# Nanobody variants against a CdiA tRNA nuclease domain

A surface that mixes carboxylates with nonpolar side chains poses a double problem: a binder has to cover the nonpolar parts without taking water from charged groups that it cannot pair. The target here, a tRNA nuclease CdiA C-terminal domain-containing protein from Coriobacteriia, presents such a surface to a nanobody (VHH). All structures and binding effects below are computed, and none is measured.

Target sequence: MPETGNIVIQGGVKPWPHELRTAEALAAHDLTVTFLVRKEGEHQSSADVEIDGIEWEMKSPISNNLSNVQKTLRKAAHQSSCIIYDSQRVKNLTDQQIERELRKQAKAFRSIKHVIFVTKKRNLIDIK

Starting nanobody: EVQLLESGGGEVQPGGSLRLSCAASPFNISWRRMSWYRQAPGKQREWVSVILFLGIIEYAESVKGRFTISRDNAKNTLYLQMSSLRAEDTAVYYCARELKQIGEVTILSWGQGTLVTVKP

In silico complex, binder last:
């Protein structure tokens, strides 16, 4: 049996296509990504996925400028202190530029405990 | 095939120190939940320590302050530095690769174990 990661979708959850692509990149690095059921009808903060017993907020913005990195992290931080940023839909910026900006902004947000960067080449980089 | 090869066990006096190693292949331990367990004669295997893929570390209460888990990503090797060893630390120590989902821990791979004996 191959030693690969997995994508688990709890009943009733319908991930967006870009979320599935982020999960596929994580699974290719042998992580198991579980899409979580959100609690209905309450104003509750919940993370999108669970990996290794930790709840993560996944973001894959459509963007062409570095200022969007801060905006994305700010929005994600309201949802979880553990954030996955995927640059797959970021145009006209290199992963090197994005990585540098992620490190700067993640350091500035004290509420953010962990940031994983999923690159356009589908590699994982530990930002924070 | 996944291999976890423990080494570094042996005999030691009370109060002594040992460093256990666990060489992993062919998977990369930097993105894995990795742990140490131990099994004393006649007892059930018990959890000792874990390091998560982000480097978050937890210890069993009985070993806190005496044992240190770590890893060397360049050597793909997990370590357990044991100090202030006691007779009750005598056990076969196992390296494990784990999966945790929705509160449940599953052991994906076990090593063969390395014996630690703390002599009186």
């Amino acid at each position: 049996m191959p030693e690969t990661g997995n994508i688990v979708i709890q009943g009733g959850v319908k991930p967006w296509p870009h979320e599935l692509r982020t999960a596929e990149a994580l699974a290719a690095h042998d992580l198991t990504v579980t899409f979580l059921v959100r609690k209905e009808g309450e104003h509750q903060s919940s993370a999108d996925v669970e990996i290794d017993g930790i709840e993560w907020e996944m973001k894959s913005p459509i963007s062409n400028n570095l200022s969007n990195v801060q905006k994305t992290l700010r929005k994600a931080a309201h949802q979880s202190s553990c954030i996955i940023y995927d640059s797959q839909r970021v145009k006209n910026l290199t992963d090197q530029q994005i990585e540098r900006e992620l490190r700067k902004q993640a350091k500035a947000f004290r509420s953010i405990k962990h940031v994983i960067f999923v690159t356009k080449k589908r590699n994982l980089i530990d930002i924070k | 095939e996944v291999q976890l090869l423990e080494s570094g066990g042996g005999e030691v006096q009370p109060g002594g120190s040992l460093r256990l190693s666990c060489a992993a292949s062919p998977f990369n331990i930097s993105w894995r939940r990795m742990s140490w367990y131990r099994q004393a004669p006649g007892k059930q295997r018990e959890w000792v320590s874990v390091i998560l893929f982000l480097g978050i570390i937890e210890y069993a209460e009985s070993v806190k302050g005496r044992f240190t888990i770590s890893r060397d990503n360049a050597k793909n090797t997990l370590y357990l530095q044991m100090s202030s060893l006691r007779a009750e630390d005598t056990a076969v120590y196992y390296c494990a690769r784990e999966l945790k989902q929705i509160g449940e821990v599953t052991i994906l791979s076990w090593g063969q174990g390395t014996l630690v004996t703390v002599k009186p």

Residues are numbered sequentially along each chain, without an antibody numbering scheme. Target residues are labelled as such, and all others belong to the nanobody, whose binding loops are CDR1, CDR2 and CDR3. Each design is compared with the parent sequence, the best variant up to that point. The first parent is the starting nanobody, which has no reliably predicted position on the target.

Design 1. Trp31Lys in CDR1, Ile56Asn in CDR2 and Gln101Ala in CDR3 are together predicted to weaken binding. Two nonpolar side chains become charged or polar, but neither variant nor parent is placed reliably, so no contact explains the loss. The starting sequence stays.

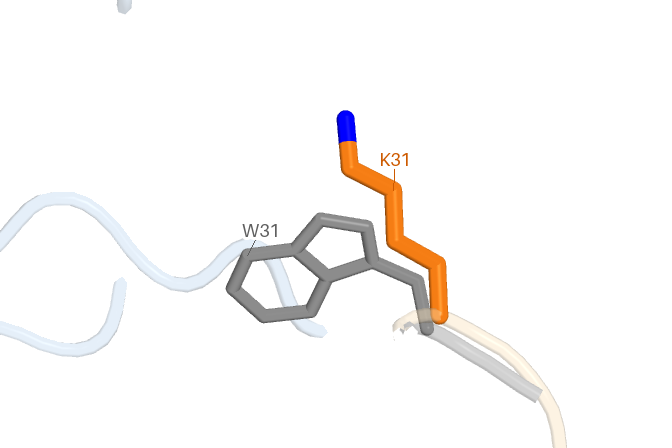
Trp31Lys is shown with the old binder laid onto the new pose and no target residue near enough to draw; in close-ups the old side chain is gray, the new one orange and target residues blue. In every panel, a dashed line is a polar contact in that particular model; the description keeps to bonds found in a majority of the models.

Design 2. Given Trp31Glu, Leu54Tyr and Arg97Leu, one in each loop, the variant is expected to fall short of the parent sequence in binding. The loops become more negative, which may suit an acidic surface poorly, although there is no dependable complex in which to check this.

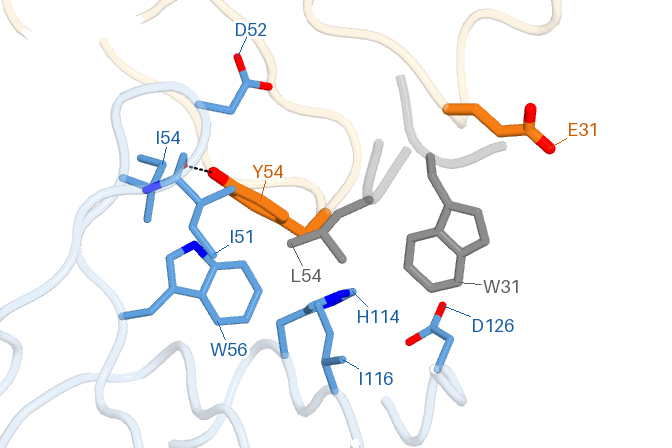
Leu54Tyr and Trp31Glu are shown with target Ile51, Asp52, Ile54, Trp56, His114, Ile116 and Asp126.

Design 3. Here Arg32Gly in CDR1, Leu52Tyr in CDR2 and Arg97Tyr in CDR3 lower predicted binding. Two positive charges go and two bulky rings arrive. The placement remains uncertain, and the effects of charge and size cannot be separated.

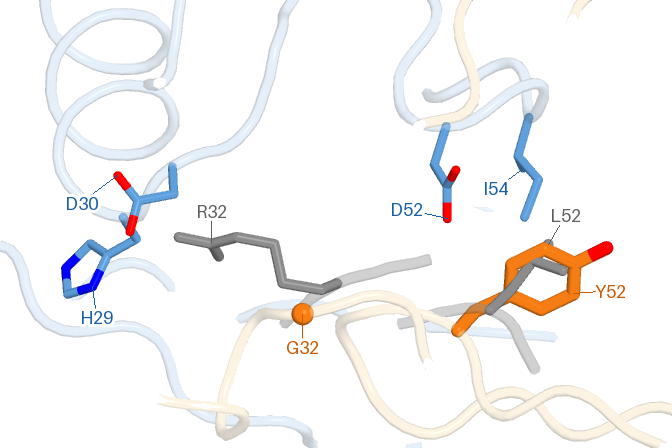
Leu52Tyr and Arg32Gly are shown with target His29, Asp30, Asp52 and Ile54.

Design 4. For Arg32Asn, Ile56Arg and Leu99Ile, again one per loop, binding is expected to hold roughly steady. An arginine leaves CDR1 and another enters CDR2, preserving net charge. No defined interface emerges, and the starting sequence is retained.

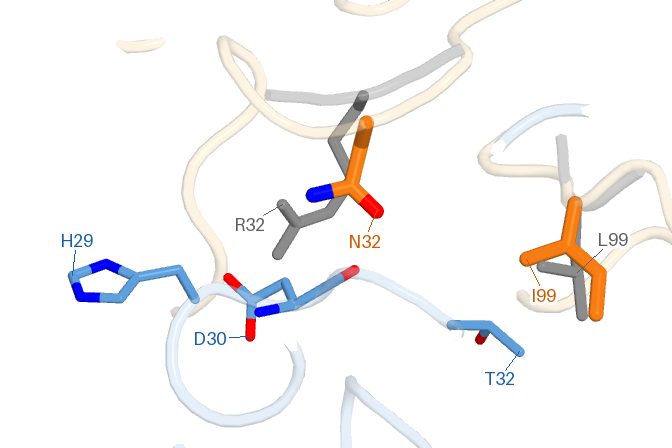
Arg32Asn and Leu99Ile are shown with target His29, Asp30 and Thr32.

Design 5. The variant with Ile56Tyr in CDR2 and Lys100Tyr in CDR3, set against the parent sequence, is a stronger predicted binder. The complex is now well defined. Tyr56 lies against target Ile54 and His114 and hydrogen-bonds to that histidine, while Tyr100 rests on target Asp52 and Gly53. Tyrosine offers both a ring and a hydroxyl, plausibly useful on a mixed surface, but neither substitution can take sole credit. Both are carried forward.

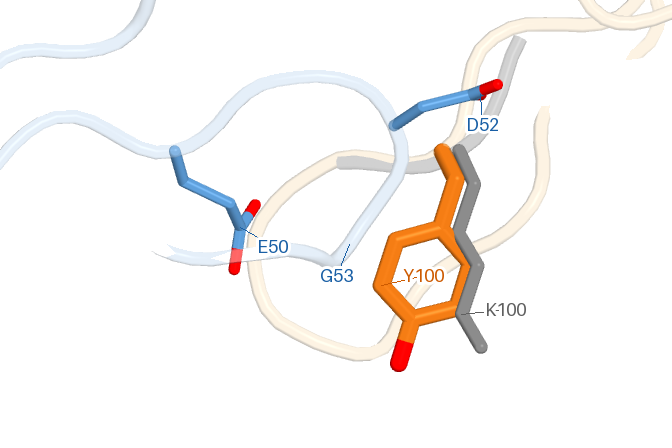
Lys100Tyr is shown with target Glu50, Asp52 and Gly53.

Design 6. Judged against the parent sequence, the Trp31Val, Arg33Gly and Phe53Tyr variant has a far looser modelled hold. In the parent, Trp31 covers target His29, Leu31 and Leu124, and Arg33 in CDR1 forms a salt bridge with target Asp52. Phe53 in CDR2 sits among target Leu31, Ile51, Asp52, Trp56 and Ile116. The variant has no settled position. A smaller nonpolar surface, a missing charge and a hydroxyl in mostly nonpolar surroundings could each contribute.

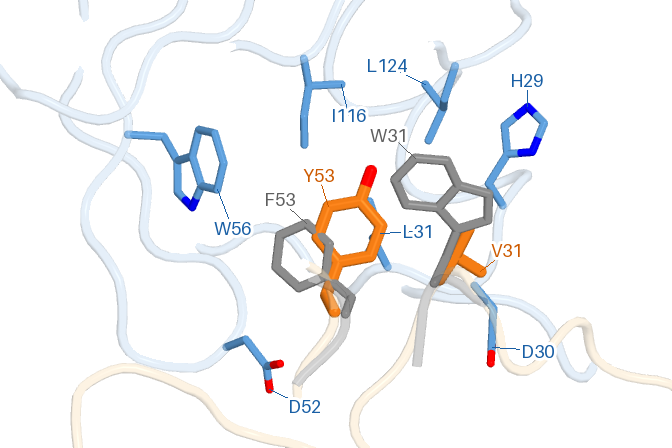
Phe53Tyr and Trp31Val, with the variant laid onto the earlier design's pose, are shown near target His29, Leu31, Asp52, Trp56, Ile116 and Leu124.

Design 7. Phe27Leu in CDR1 and the reversion Tyr100Lys are predicted to weaken binding. They remove rings that touch target Asp30 and target Asp52 and Gly53, respectively. The variant cannot be placed reliably, so what the new side chains do is unknown.

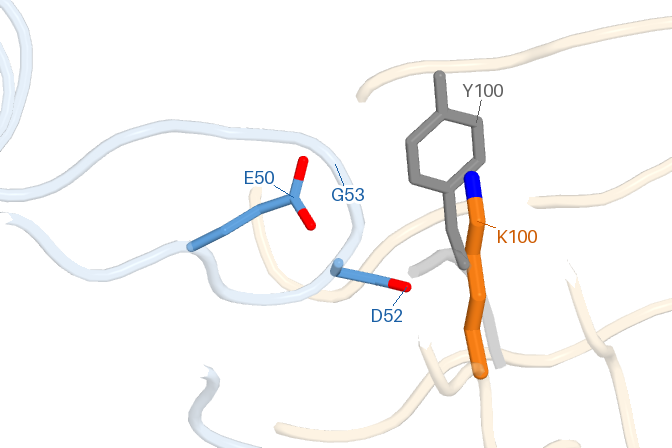
Tyr100Lys is shown with target Glu50, Asp52 and Gly53.

Design 8. Given Arg32Asp, Arg33Lys and Tyr100Asn, the variant is expected to fall far short of the parent sequence. The parent's Arg32 and Arg33 form salt bridges with target Asp30 and Asp52, respectively, whereas the variant has no defined interface. Asp32 may repel the carboxylate that arginine attracts, and Lys33 keeps its charge with less reach. The ring at position 100 is also gone.

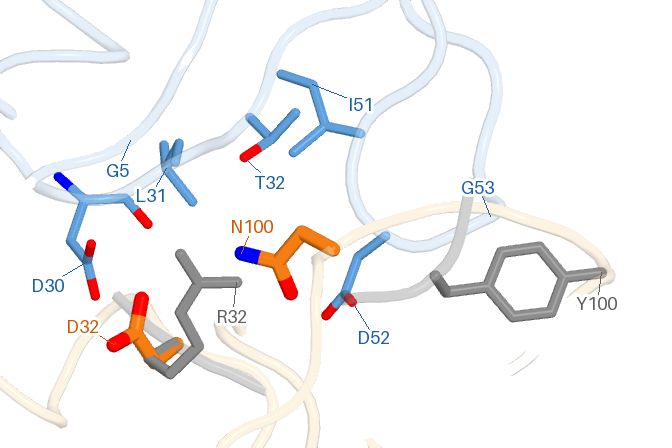
Tyr100Asn and Arg32Asp, with the variant laid onto the earlier design's pose, are shown near target Asp30, Thr32, Asp52 and Gly53.

Design 9. Here Phe27Tyr, with Leu99Ile and Ile102Leu in CDR3, lowers computed binding. In the parent, Phe27 meets target Asp30 and Leu99 meets target Thr32. Ile102 touches target Gln10 and Thr34, and its backbone hydrogen-bonds to target Glu50. Although all three changes are conservative, the placement becomes uncertain, and the contacts do not show why.

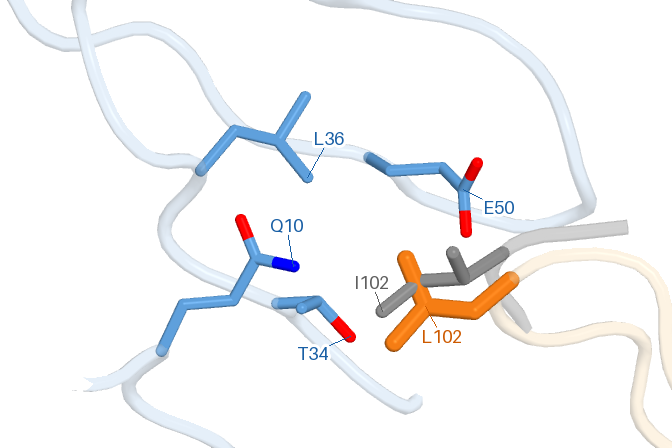
Ile102Leu is shown with target Gln10, Thr34, Leu36 and Glu50.

Design 10. For Arg32Ile and Arg33Asp, binding is expected to fall sharply. Neither new side chain can keep the salt bridges to target Asp30 and Asp52, and no reliable complex is obtained. Repulsion between the new Asp33 and target Asp52 is a plausible added cost.

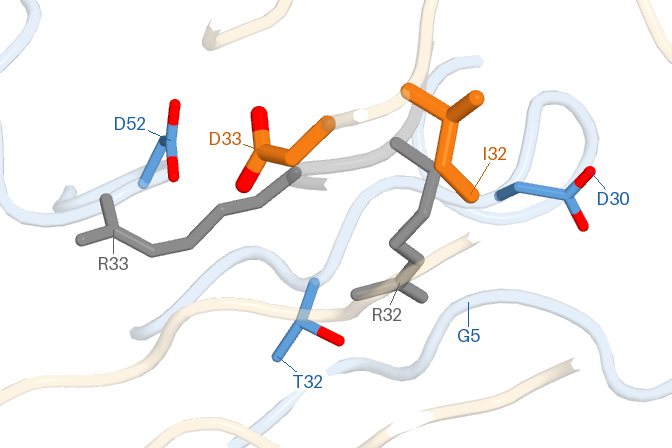
Arg32Ile and Arg33Asp are shown with target Gly5, Asp30, Thr32 and Asp52.

Design 11. The Leu52Thr variant, set against the parent sequence, is a much stronger predicted binder. Leu52 presses against target Asp52, which Thr52 only grazes. Packing is also lost between Val2 and target Glu3, Tyr56 and target Ile54, and Ile102 and target Gln10, so added contact does not explain the gain. A smaller, polar residue may relieve crowding or leave the carboxylate better solvated. This variant becomes the parent sequence.

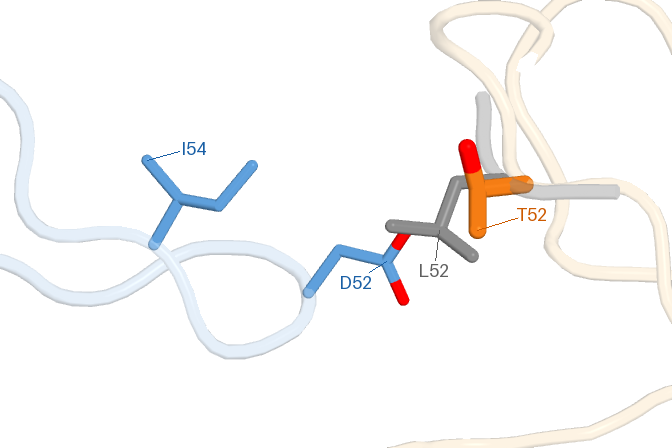
Leu52Thr is shown with target Asp52 and Ile54.

Design 12. Judged against the parent sequence, the variant with Leu54Phe in CDR2 and Arg97Asn and Leu108Val in CDR3 has a far looser predicted hold. Phe54 keeps leucine's contacts with target Trp56 and His114 and adds target Asp52 and Ile54, but Tyr56 loses target His114. Asn97 gives up salt bridges to target Glu3 and Asp30, while Val108 scarcely reaches the target. The lost charge pairing, disturbance by the larger ring, or both may be responsible.

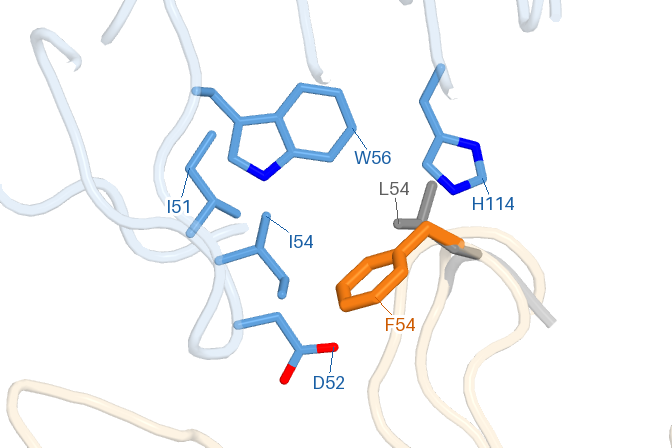
Leu54Phe is shown with target Ile51, Asp52, Ile54, Trp56 and His114.

Design 13. Phe27Leu, Arg32Ser and Tyr100Lys are together predicted to strengthen binding. Leu27 reaches target Thr4 as well as Asp30, and Ser32 replaces the salt bridge to that aspartate with a hydrogen bond. Where Tyr100 rests on target Gly53, Lys100 pairs with it backbone to backbone and lies against target Asp52. Trp31 also gains target Ile125 and Asp126. Two of these substitutions fare worse in design 7, suggesting that their effect depends on Ser32, Thr52 or both. All three are carried forward.

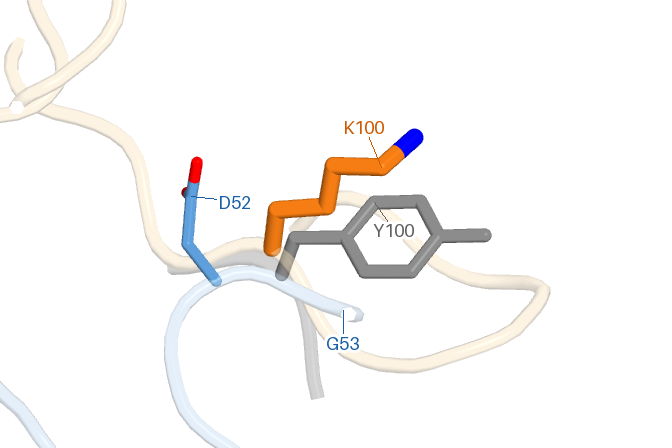
Tyr100Lys is shown with target Asp52 and Gly53.

Design 14. Given Trp31Leu and Leu54Tyr, the variant is expected to bind far less well than the parent sequence. Leu31 retains target His29 and Leu124 but lacks tryptophan's contacts with target Ile116, Ile125 and Asp126. Nearby Pro26 and Leu27 lose their packing too. Tyr54 adds hydrogen bonds to target Asp52 and, through its backbone, target His114. These apparently fail to offset the reduced CDR1 contact, or the larger ring carries its own cost.

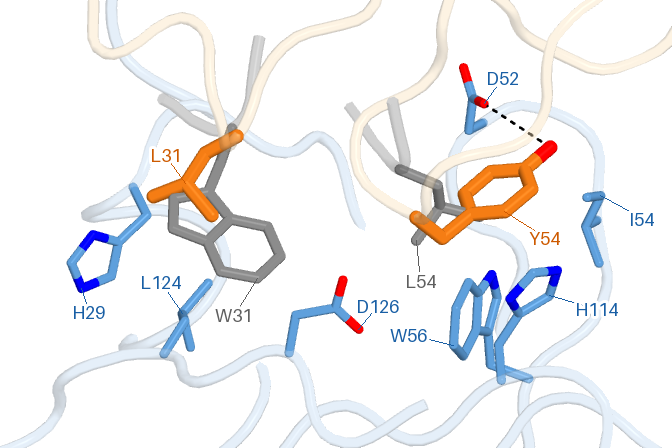
Leu54Tyr and Trp31Leu are shown with target His29, Asp52, Ile54, Trp56, His114, Leu124 and Asp126.

Design 15. Here Asn28Arg in CDR1, with Gln101Asn and Ile102Arg in CDR3, greatly lowers predicted binding. Asn28 makes only glancing contact, whereas Arg28 forms a salt bridge with target Asp30. Ser32 and Arg97 lose their bonds to that aspartate, which suggests competition for it. Asn101 gains a hydrogen bond to target Thr34. Arg102 keeps the backbone bond to target Glu50 but loses isoleucine's packing on target Glu50 and Gly53.

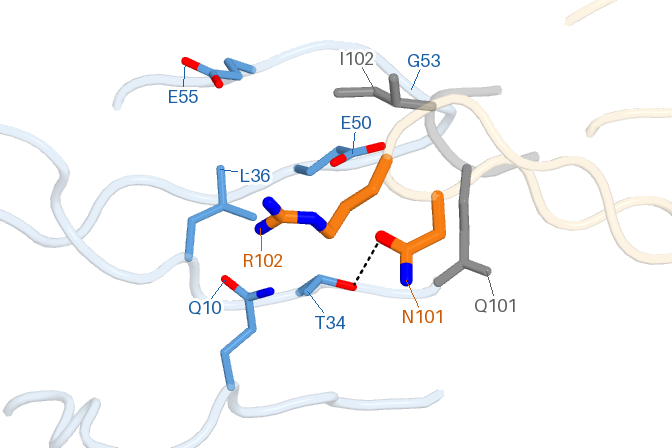
Ile102Arg and Gln101Asn are shown with target Gln10, Thr34, Leu36, Glu50, Gly53 and Glu55.

Design 16. For Phe53Val alone, binding is expected to fall. Valine still touches target Leu31 and Asp52 but no longer reaches target Ile51 and Trp56, and several CDR1 contacts shift. New hydrogen bonds, including one from its backbone to target Asp52, do not compensate. The phenyl ring probably fills this largely nonpolar patch better.

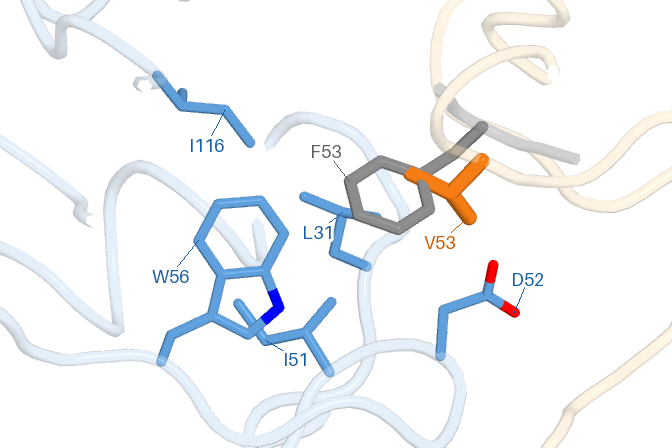
Phe53Val is shown with target Leu31, Ile51, Asp52, Trp56 and Ile116.

Design 17. The Asn28Trp variant, set against the parent sequence, is a weaker predicted binder. Asn28 only brushes target Met1 and Asp30, while Trp28 lies on target His29 and Asp30 and bonds to the latter through its backbone. Leu27 loses target Thr4. The bulk may displace CDR1, but the contacts do not clearly explain the decline.

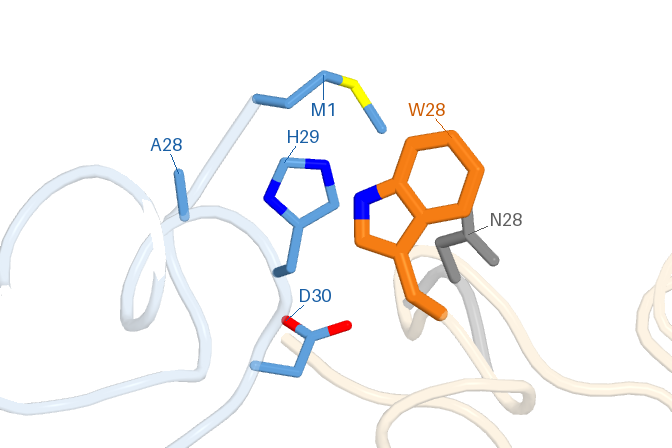
Asn28Trp is shown with target Met1, Ala28, His29 and Asp30.

Design 18. Judged against the parent sequence, the Arg33Tyr variant has a far looser computed hold. Neutral tyrosine cannot replace the salt bridge to target Asp52, and the nanobody is no longer placed reliably. This single substitution points to an important charge pair, consistent with designs 6, 8 and 10.

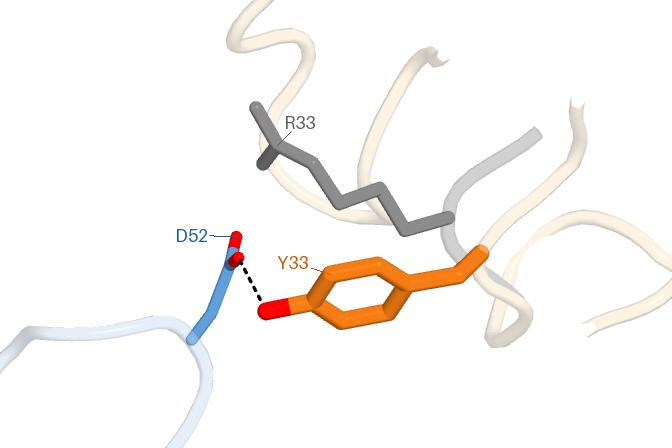
Arg33Tyr is shown with target Asp52.

The best variant overall is design 13, which has a confidently modelled interface and is predicted to bind far better than the starting nanobody. It carries Phe27Leu, Arg32Ser, Leu52Thr and Ile56Tyr, with position 100 back at its original lysine.

Final nanobody: EVQLLESGGGEVQPGGSLRLSCAASPLNISWSRMSWYRQAPGKQREWVSVITFLGYIEYAESVKGRFTISRDNAKNTLYLQMSSLRAEDTAVYYCARELKQIGEVTILSWGQGTLVTVKP

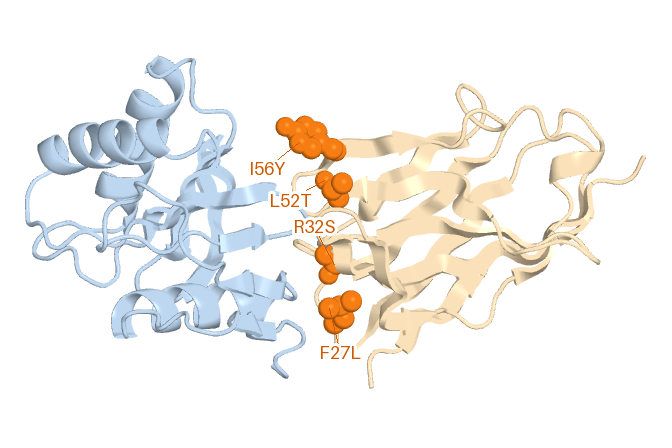
The whole final complex is shown with the target pale blue, the binder pale orange and the side chains that differ from the start as orange spheres.

Against this target, the predictions favor aromatic cover of the nonpolar patches together with well-placed partners for the aspartates. Single substitutions give the clearest support for arginine at 33, paired with target Asp52; a small polar threonine at 52, beside the same aspartate; and phenylalanine at 53, against target Leu31, Ile51 and Trp56.

Combined substitutions give less direct support for tryptophan at 31, spanning target His29, Ile116 and Leu124 to Asp126. They also favor leucine over an aromatic ring at 54, tyrosine at 56 for target His114, and arginine at 97 for target Asp30. Position 32 need not be charged, since serine can hydrogen-bond to target Asp30. Pro26, Leu27, Leu99 and Ile102 add nonpolar packing, and the backbones of Lys100 and Ile102 bond to target Gly53 and Glu50.

The predictions disfavor replacing Arg33, shrinking the rings at 31 or 53, placing acidic residues opposite the target aspartates, and adding bulk at 28. They also give little reason to pursue extra contacts for their own sake, particularly where these come at the expense of existing ones.